# Nanobody variants against an oomycete BolA-like protein

Target, a BolA-like protein from Oomycota: MIITPTYLERKLAKTLGAYHVEAVDWSDGCKCRYSLLVVHDGFEGQGLLERHQSVYGYLREELVQIHALQLKTWTREQYLNKAKLLETSAQSTIEH

Starting nanobody, numbered sequentially along the chain: QVQLVESGGALVQPGGSLRLSCAASGRISSFKLMRWYRQAPGKEREWVAYIYIFIDITLYEDSVKGRFTISRDDARNTVYLQMNSLKPEDTAVYYCAANRGRSVSDAAYWGQGTQVTVSS

Modelled complex:
Amino acid sequence: MIITPTYLERKLAKTLGAYHVEAVDWSDGCKCRYSLLVVHDGFEGQGLLERHQSVYGYLREELVQIHALQLKTWTREQYLNKAKLLETSAQSTIEH
Amino acid sequence: QVQLVESGGALVQPGGSLRLSCAASGRISSFKLMRWYRQAPGKEREWVAYIYIFIDITLYEDSVKGRFTISRDDARNTVYLQMNSLKPEDTAVYYCAANRGRSVSDAAYWGQGTQVTVSS
């Protein structure tokens, strides 16, 4: 199978019902390498291990081909708070 | 169309440290990835470090792990490469690159490079 950022994002949105999935492909040469952010309301109240195991369960076939996967699993609140902080920092003005 | 300007390259003795800067003319939060590459004389350009901007995931080429650290300062629209325990093998022109897309194979913006020389 051919793995792409869109493929992973669509699969987890469909199977896990994630609020937001963002995949980044940093494969170098023949090695398939990805970073994933998975945002899901169902992670509320779950520890990190439980959240990661959920995602890995849906990606069992893909993990055969993926050489390295970095995974972050956030609640919707964590995601929205992070997005606001980045916008605020990026818009800071330097006084002259 | 974004301009990337590297700085901080210098001549340094083995075991020394340097910090490279990559200043962007636009907001770095508009990119998905920012990257450092290097090219030594007679060699192909090779990746050094990646940062996935939004979630701060960082990745390093094996030969620099534990010695190099990529970081960012969103207020200054700058990405850094802290290089410690430098070796002669680290001698190269270091380039900053940035992608708006989700893959390193997508078109990137590149800086002009900054020379790092590690010798006795």

Every structure and binding outcome here is a computed prediction, not a measurement.

1. Ile55Tyr, in the binder's CDR2, is predicted to impair binding. Ile55 rests against the target's strand residues Leu37, Lys72 and Trp74, whereas the tyrosine variant cannot be placed reliably on the target. The larger ring may not fit here. The starting design remains the parent sequence, the one on which the next change is made.

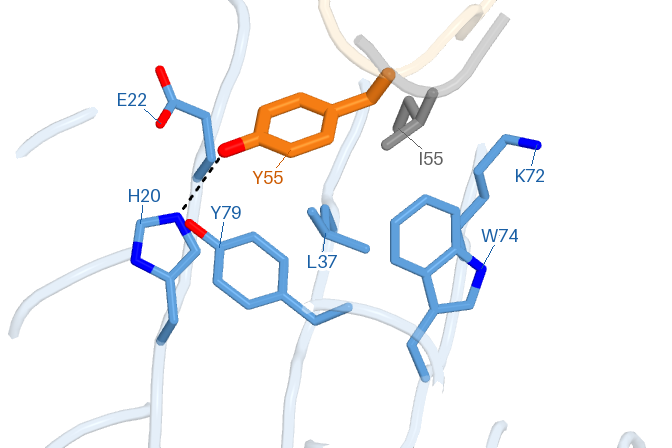
Ile55Tyr, with the old side chain in gray, the new one in orange and target residues, including Leu37, Lys72 and Trp74, in blue. The close-ups each come from a single predicted structure, whose polar contacts are dashed; the text counts only contacts that most of the models share.

2. Tyr52Asp, also in CDR2, leaves predicted affinity about level. Tyrosine hydrogen-bonds to target Glu22 and lies against Glu22 and Val24, while aspartate touches only target Trp26. Binder Arg72 also comes near the like-charged target Lys82. That so different a residue is tolerated suggests the tyrosine contributes little overall. The change is not kept.

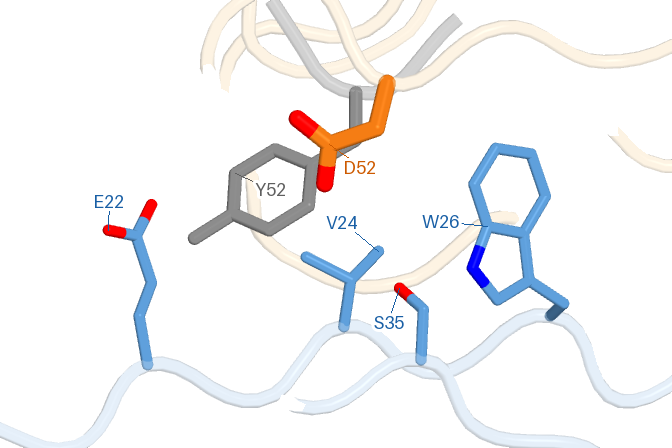
Tyr52Asp with target Glu22, Val24, Trp26 and Ser35.

3. With Tyr52Trp in CDR2 and Arg102Ser in CDR3, predicted affinity rises sharply. Tryptophan gives up the hydrogen bond to target Glu22 but spreads across target Glu22, Val24, Trp26, Ser35, Leu36 and Leu37. Ser102 loses arginine's salt bridge to target Glu9 and hydrogen bond to Thr6, while keeping the contact with target Pro5 and the backbone pairing with Asp25. The indole's broad coverage of the strands is a plausible source of the gain, although neither change is tested alone. Both enter the parent sequence.

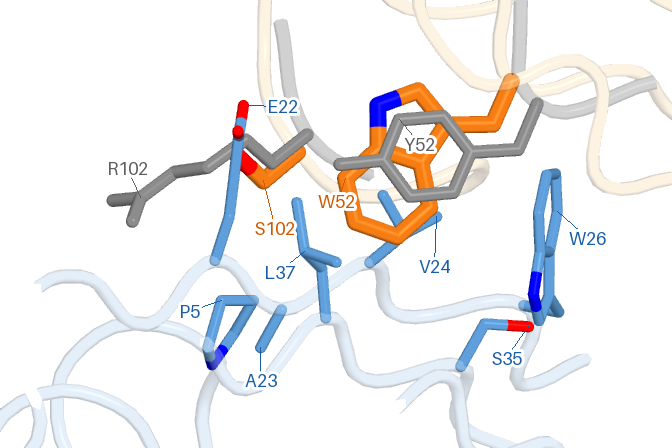
Tyr52Trp and Arg102Ser with target residues including Pro5, Glu22, Val24, Trp26 and Leu37.

4. Thr58Ile, in CDR2, is predicted to diminish binding. Thr58 makes a backbone hydrogen bond to target Gln70, and isoleucine holds no lasting contact with the target. Since the lost bond belongs to the main chain, threonine may act indirectly by keeping this segment in position. Thr58 stays.

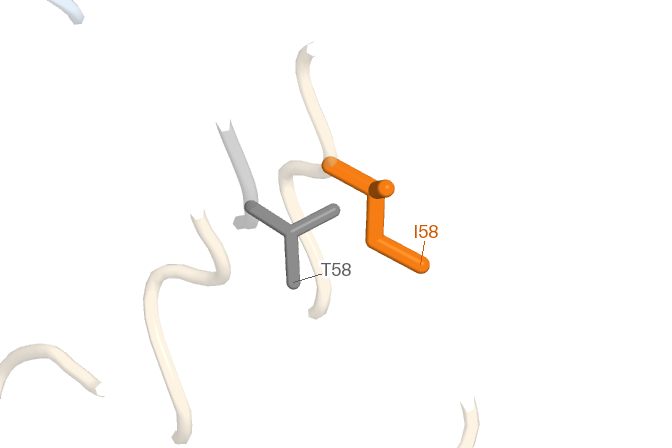
Thr58Ile, with no target residue near enough to be drawn.

5. Leu33Ile, in CDR1, is predicted to improve binding. Both isomers sit against target Val24 and Trp26, and binder Ser103 loses its hydrogen bond to target Asp25, so the contacts do not explain the gain. Branching closer to the backbone may suit this hydrophobic spot. Ile33 is carried forward.

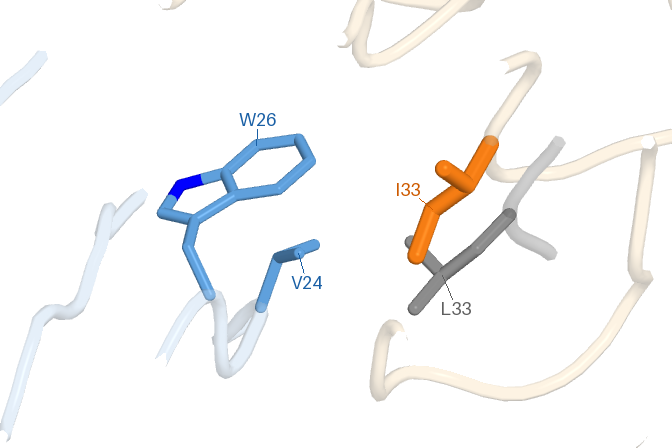
Leu33Ile beside target Val24 and Trp26.

6. Predicted affinity falls steeply with Thr58Tyr. The backbone hydrogen bond to target Gln70 gives way to a glancing contact, and the return of the bond between binder Ser103 and target Asp25 does not compensate. As with isoleucine, a larger side chain seems to disturb this stretch of CDR2. The parent sequence is unchanged.

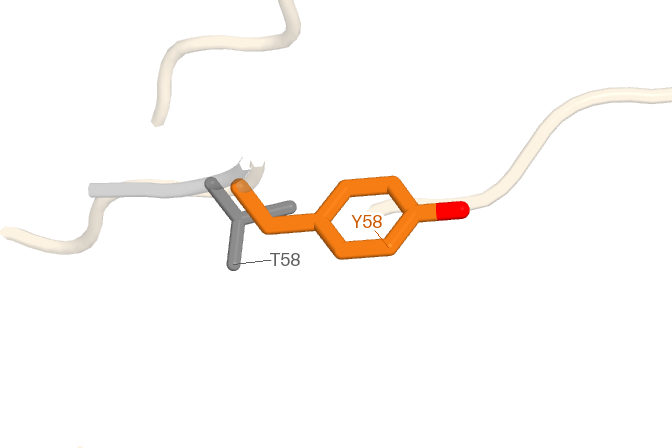
Thr58Tyr, with no target residue within drawing range.

7. Ile33Thr in CDR1 and Phe54Leu in CDR2 are together predicted to be very damaging. In the parent sequence, Ile33 meets target Val24 and Trp26, and Phe54 nestles between the target's strand residue Leu37 and its helix residues Tyr79, Lys82, Ala83 and Leu86. The variant yields no dependable model of the complex. Both changes remove hydrophobic surface, which may matter, but their effects cannot be separated. Neither is kept.

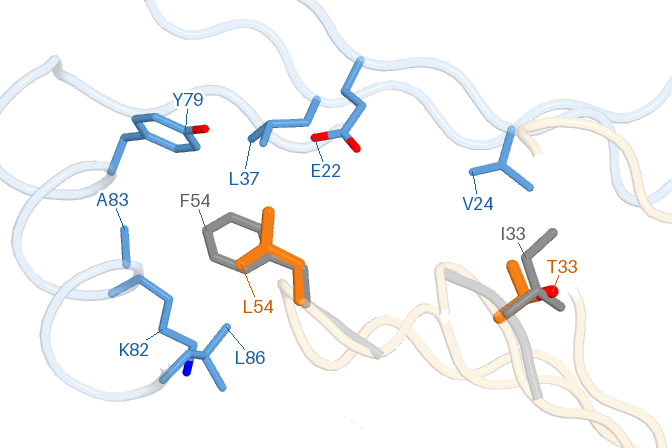
Phe54Leu and Ile33Thr with target residues including Val24, Leu37, Tyr79 and Leu86.

8. Combining Lys32Pro in CDR1 with Trp52Asp is predicted to impair binding severely. Lys32 forms a salt bridge with target Glu22 and touches Val24, while Trp52 covers the target's strands. The variant's bound arrangement is too uncertain to give new contacts. Proline removes the positive charge and restricts the loop, and aspartate puts a small acid where a large ring lay against target Glu22, so either could be responsible. Both are dropped.

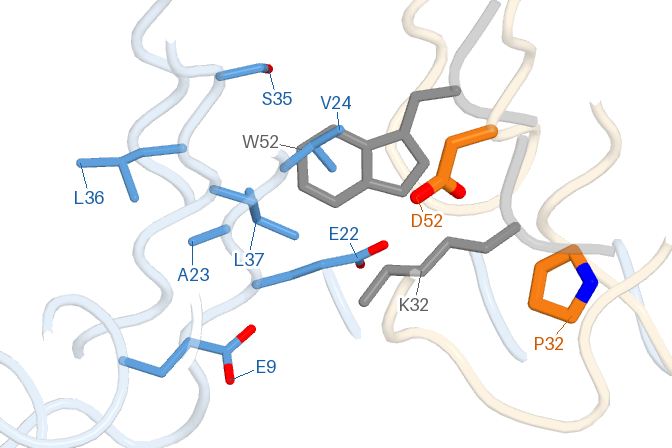
Trp52Asp and Lys32Pro with target residues including Glu22, Val24, Ser35 and Leu37.

9. Tyr50Ser and Phe54Ser, both in CDR2, are predicted to diminish binding greatly. Position 50 still touches target Trp26, but Ser54 trades all of phenylalanine's contacts with target Leu37 and the helix for a hydrogen bond to target Glu22. Binder Ile55 also leaves target Lys72 and Trp74, and binder Ile57 leaves target Ser35, although binder Ser103 regains its bond to target Asp25. The polar bonds appear to be a poor exchange for the lost packing. The parent sequence keeps both rings.

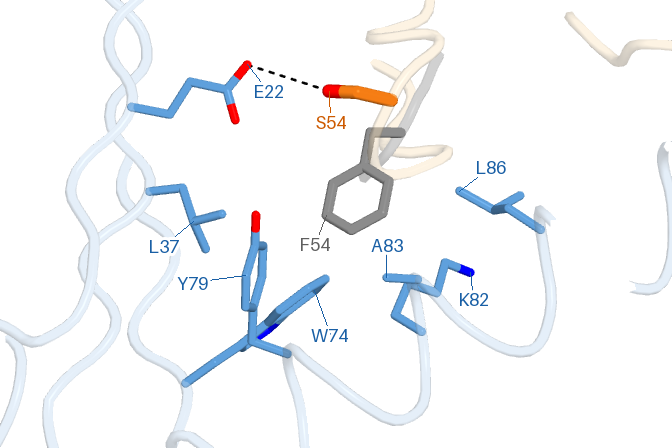
Phe54Ser with target residues including Glu22, Leu37, Tyr79 and Leu86.

10. Ser103Met, in CDR3, brings a large fall in predicted affinity. Methionine keeps serine's contact with target Asp25 and also reaches Pro5, while binder Ser102 gains a hydrogen bond to the backbone of target Ala23. These added contacts do not account for the result; the long side chain may strain the loop. Ser103 is retained.

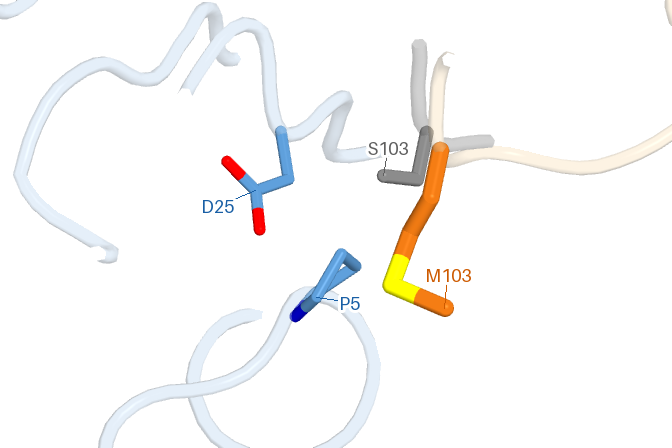
Ser103Met beside target Pro5 and Asp25.

11. The pair Ile33Met and Ser102Ile is predicted to be strongly damaging. Met33 touches target Val24 but no longer Trp26, and binder Trp52 loses that same target tryptophan. Ile102 preserves serine's contacts with target Pro5 and Asp25. Looser packing around target Trp26 is a possible cause, though this trial isolates neither change. The parent sequence stands.

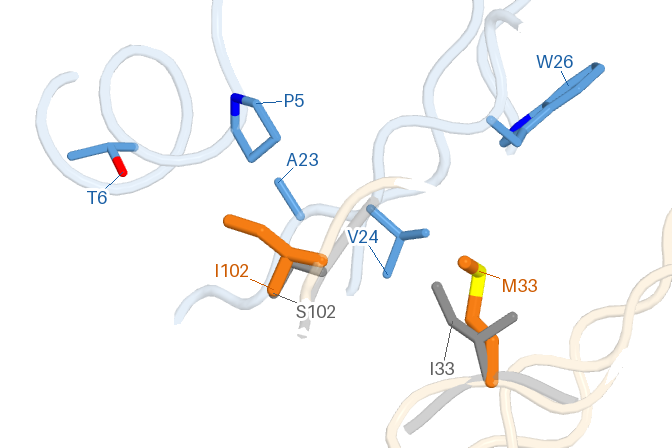
Ser102Ile and Ile33Met with target residues including Pro5, Val24 and Trp26.

12. Ile55Ala is predicted to boost binding. Alanine gives up isoleucine's contacts with target Leu37, Lys72 and Trp74 and instead makes a backbone hydrogen bond to Lys72. The binder's framework residue Ala75 gains a backbone hydrogen bond to target Thr93. A small side chain may let CDR2 settle closer to the strand, which would also fit the result for tyrosine in trial 1. Ala55 joins the parent sequence.

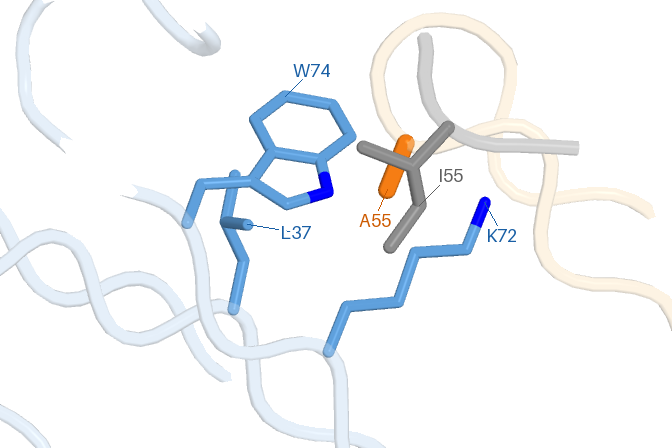
Ile55Ala with target Leu37, Lys72 and Trp74.

13. With Phe54Arg, predicted affinity falls sharply. Phenylalanine is surrounded by target Leu37, Trp74, Tyr79, Lys82, Ala83 and Leu86. Arginine retains only Tyr79, to which it also hydrogen-bonds, and forms a salt bridge with target Glu22. Binder Trp52 and Ala55 pick up target Ala23 and Leu37 respectively, but the bond to target Thr93 is lost. This largely nonpolar pocket seems to need filling more than the interface needs another ion pair. Phe54 stays.

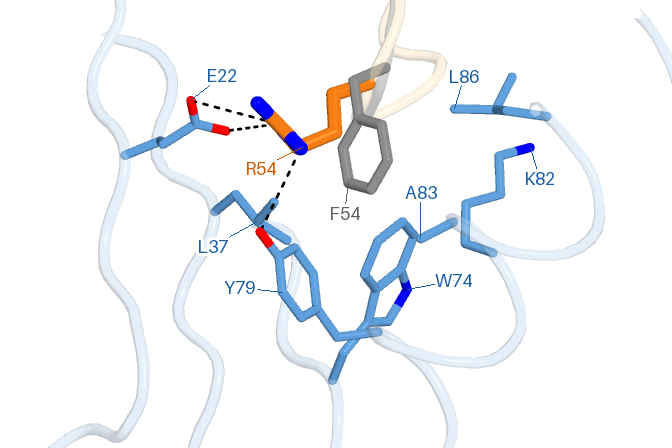
Phe54Arg with target residues including Glu22, Leu37, Trp74, Tyr79 and Leu86.

14. Ile33Ser with Ser102Lys is predicted to impair binding greatly. Ser33 lets go of target Val24 and Trp26. Lys102 keeps the contacts with target Pro5 and Asp25 and adds a salt bridge to Glu9. Elsewhere, binder Trp52, Ile57 and Ala75 lose target Trp26, Ser35 and Thr93 respectively. The new charge pair apparently cannot offset these wider losses, and neither change is adopted.

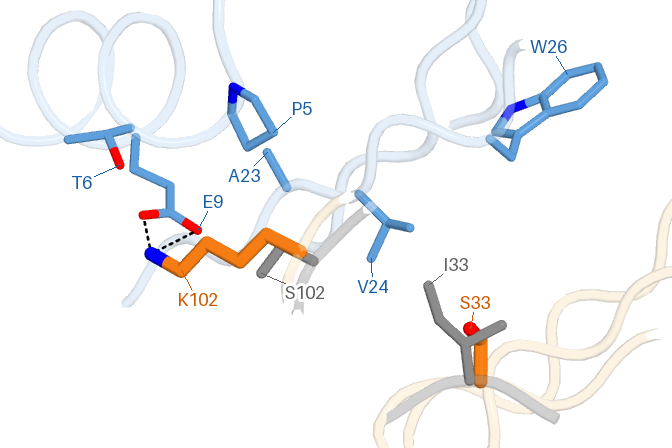
Ser102Lys and Ile33Ser with target residues including Pro5, Glu9, Val24 and Trp26.

15. Trp52Leu and Ala55Phe together are predicted to diminish binding substantially. Leu52 reaches only target Val24. Phe55 keeps the backbone bond to target Lys72 and takes over much of the tryptophan's surface: target Glu22, Val24, Ser35, Leu36 and Leu37. However, binder Lys32, Ile33 and Ile57 lose target Val24, Trp26 and Ser35 respectively. A ring supplied from position 55 thus seems unable to stand in for one at 52. Both changes are discarded.

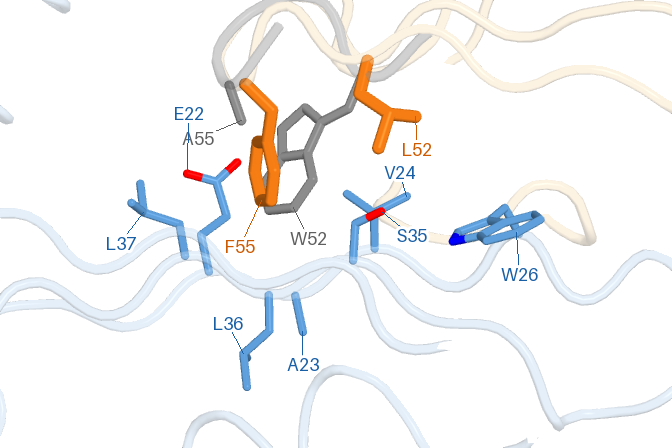
Trp52Leu and Ala55Phe with target residues including Glu22, Val24, Trp26, Ser35 and Leu37.

16. For Ser102Ile and Ser105Ala, both in CDR3, predicted affinity falls a long way. Ile102 touches target Pro5 and Val24, but this time lacks the backbone pairing with Asp25. Position 105 has no persistent target contact in either form. Binder Lys32, Ala75 and Ser103 lose target Val24, Thr93 and Asp25 respectively, while framework Trp47 gains target Arg33. A shift of CDR3 could explain this, and either change might cause it. The parent sequence keeps both serines.

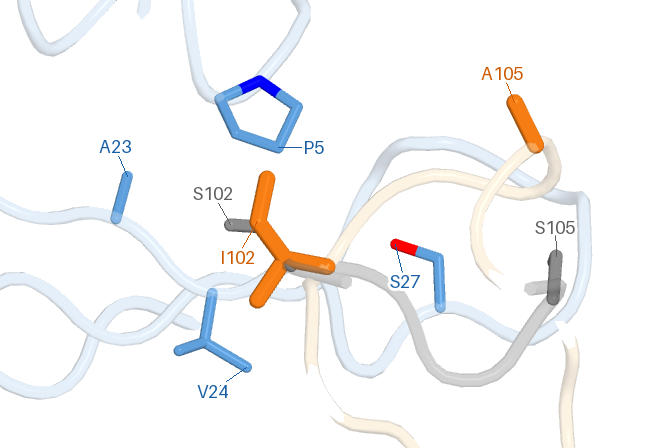
Ser102Ile and Ser105Ala with target Pro5, Ala23, Val24 and Ser27.

17. Leu59Phe, in CDR2, is predicted to be highly damaging. Leucine lies against target Trp26 and Gln70. Phenylalanine keeps Gln70 but exchanges Trp26 for target Arg33, and binder Ala75 loses its bond to target Thr93. The rigid ring probably fits less well beside the target tryptophan. Leu59 is retained.

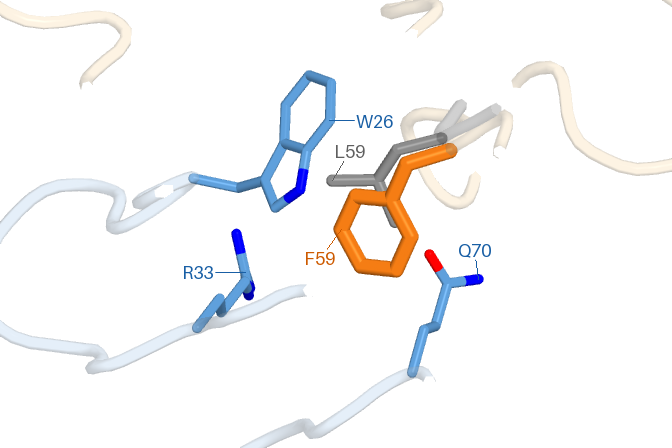
Leu59Phe with target Trp26, Arg33 and Gln70.

The best design is the variant from trial 12, which carries Leu33Ile, Tyr52Trp, Ile55Ala and Arg102Ser. Its predicted affinity is far above that of the starting nanobody, and its interface is modelled with confidence.

Final sequence: QVQLVESGGALVQPGGSLRLSCAASGRISSFKIMRWYRQAPGKEREWVAYIWIFADITLYEDSVKGRFTISRDDARNTVYLQMNSLKPEDTAVYYCAANRGSSVSDAAYWGQGTQVTVSS

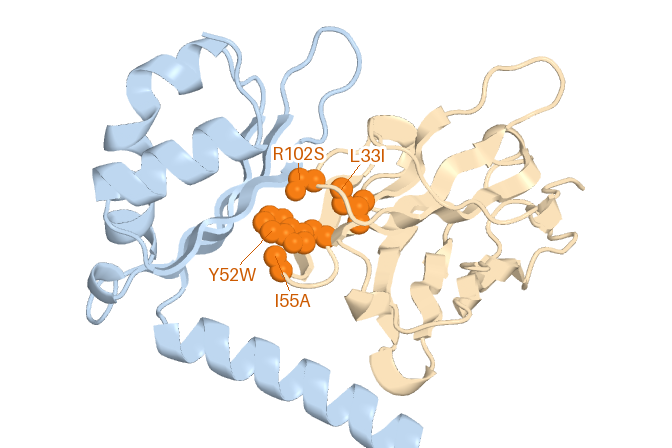
The whole final complex, with the target in pale blue, the binder in pale orange and side chains that differ from the start as orange spheres.

The predictions favor a binder built around two aromatic residues in CDR2. Trp52 lies across the target's strands, and Phe54 fills the pocket between target Leu37, Trp74 and the helix bearing Tyr79 and Leu86. Binder Ile33, Tyr50, Leu59 and Val104 join Trp52 around target Trp26. Shape appears to matter there as much as hydrophobicity, since isoleucine is preferred to leucine at 33, and leucine to phenylalanine at 59.

Around this core, the predictions favor small side chains where the backbone makes hydrogen bonds: Ala55 to target Lys72, Thr58 to target Gln70, and serines at 102 and 103 in the CDR3 segment that pairs with target Asp25. The preference at 102 is less certain because it rests only on paired changes. Binder Lys32 supplies a salt bridge to target Glu22, although its value is never tested alone.

The predictions argue against bulky residues at binder positions 55, 58 and 103, and against changes that loosen the packing around target Trp26. They also disfavor giving up hydrophobic contact at 33 or 54, even when the variant gains a hydrogen bond or salt bridge in return.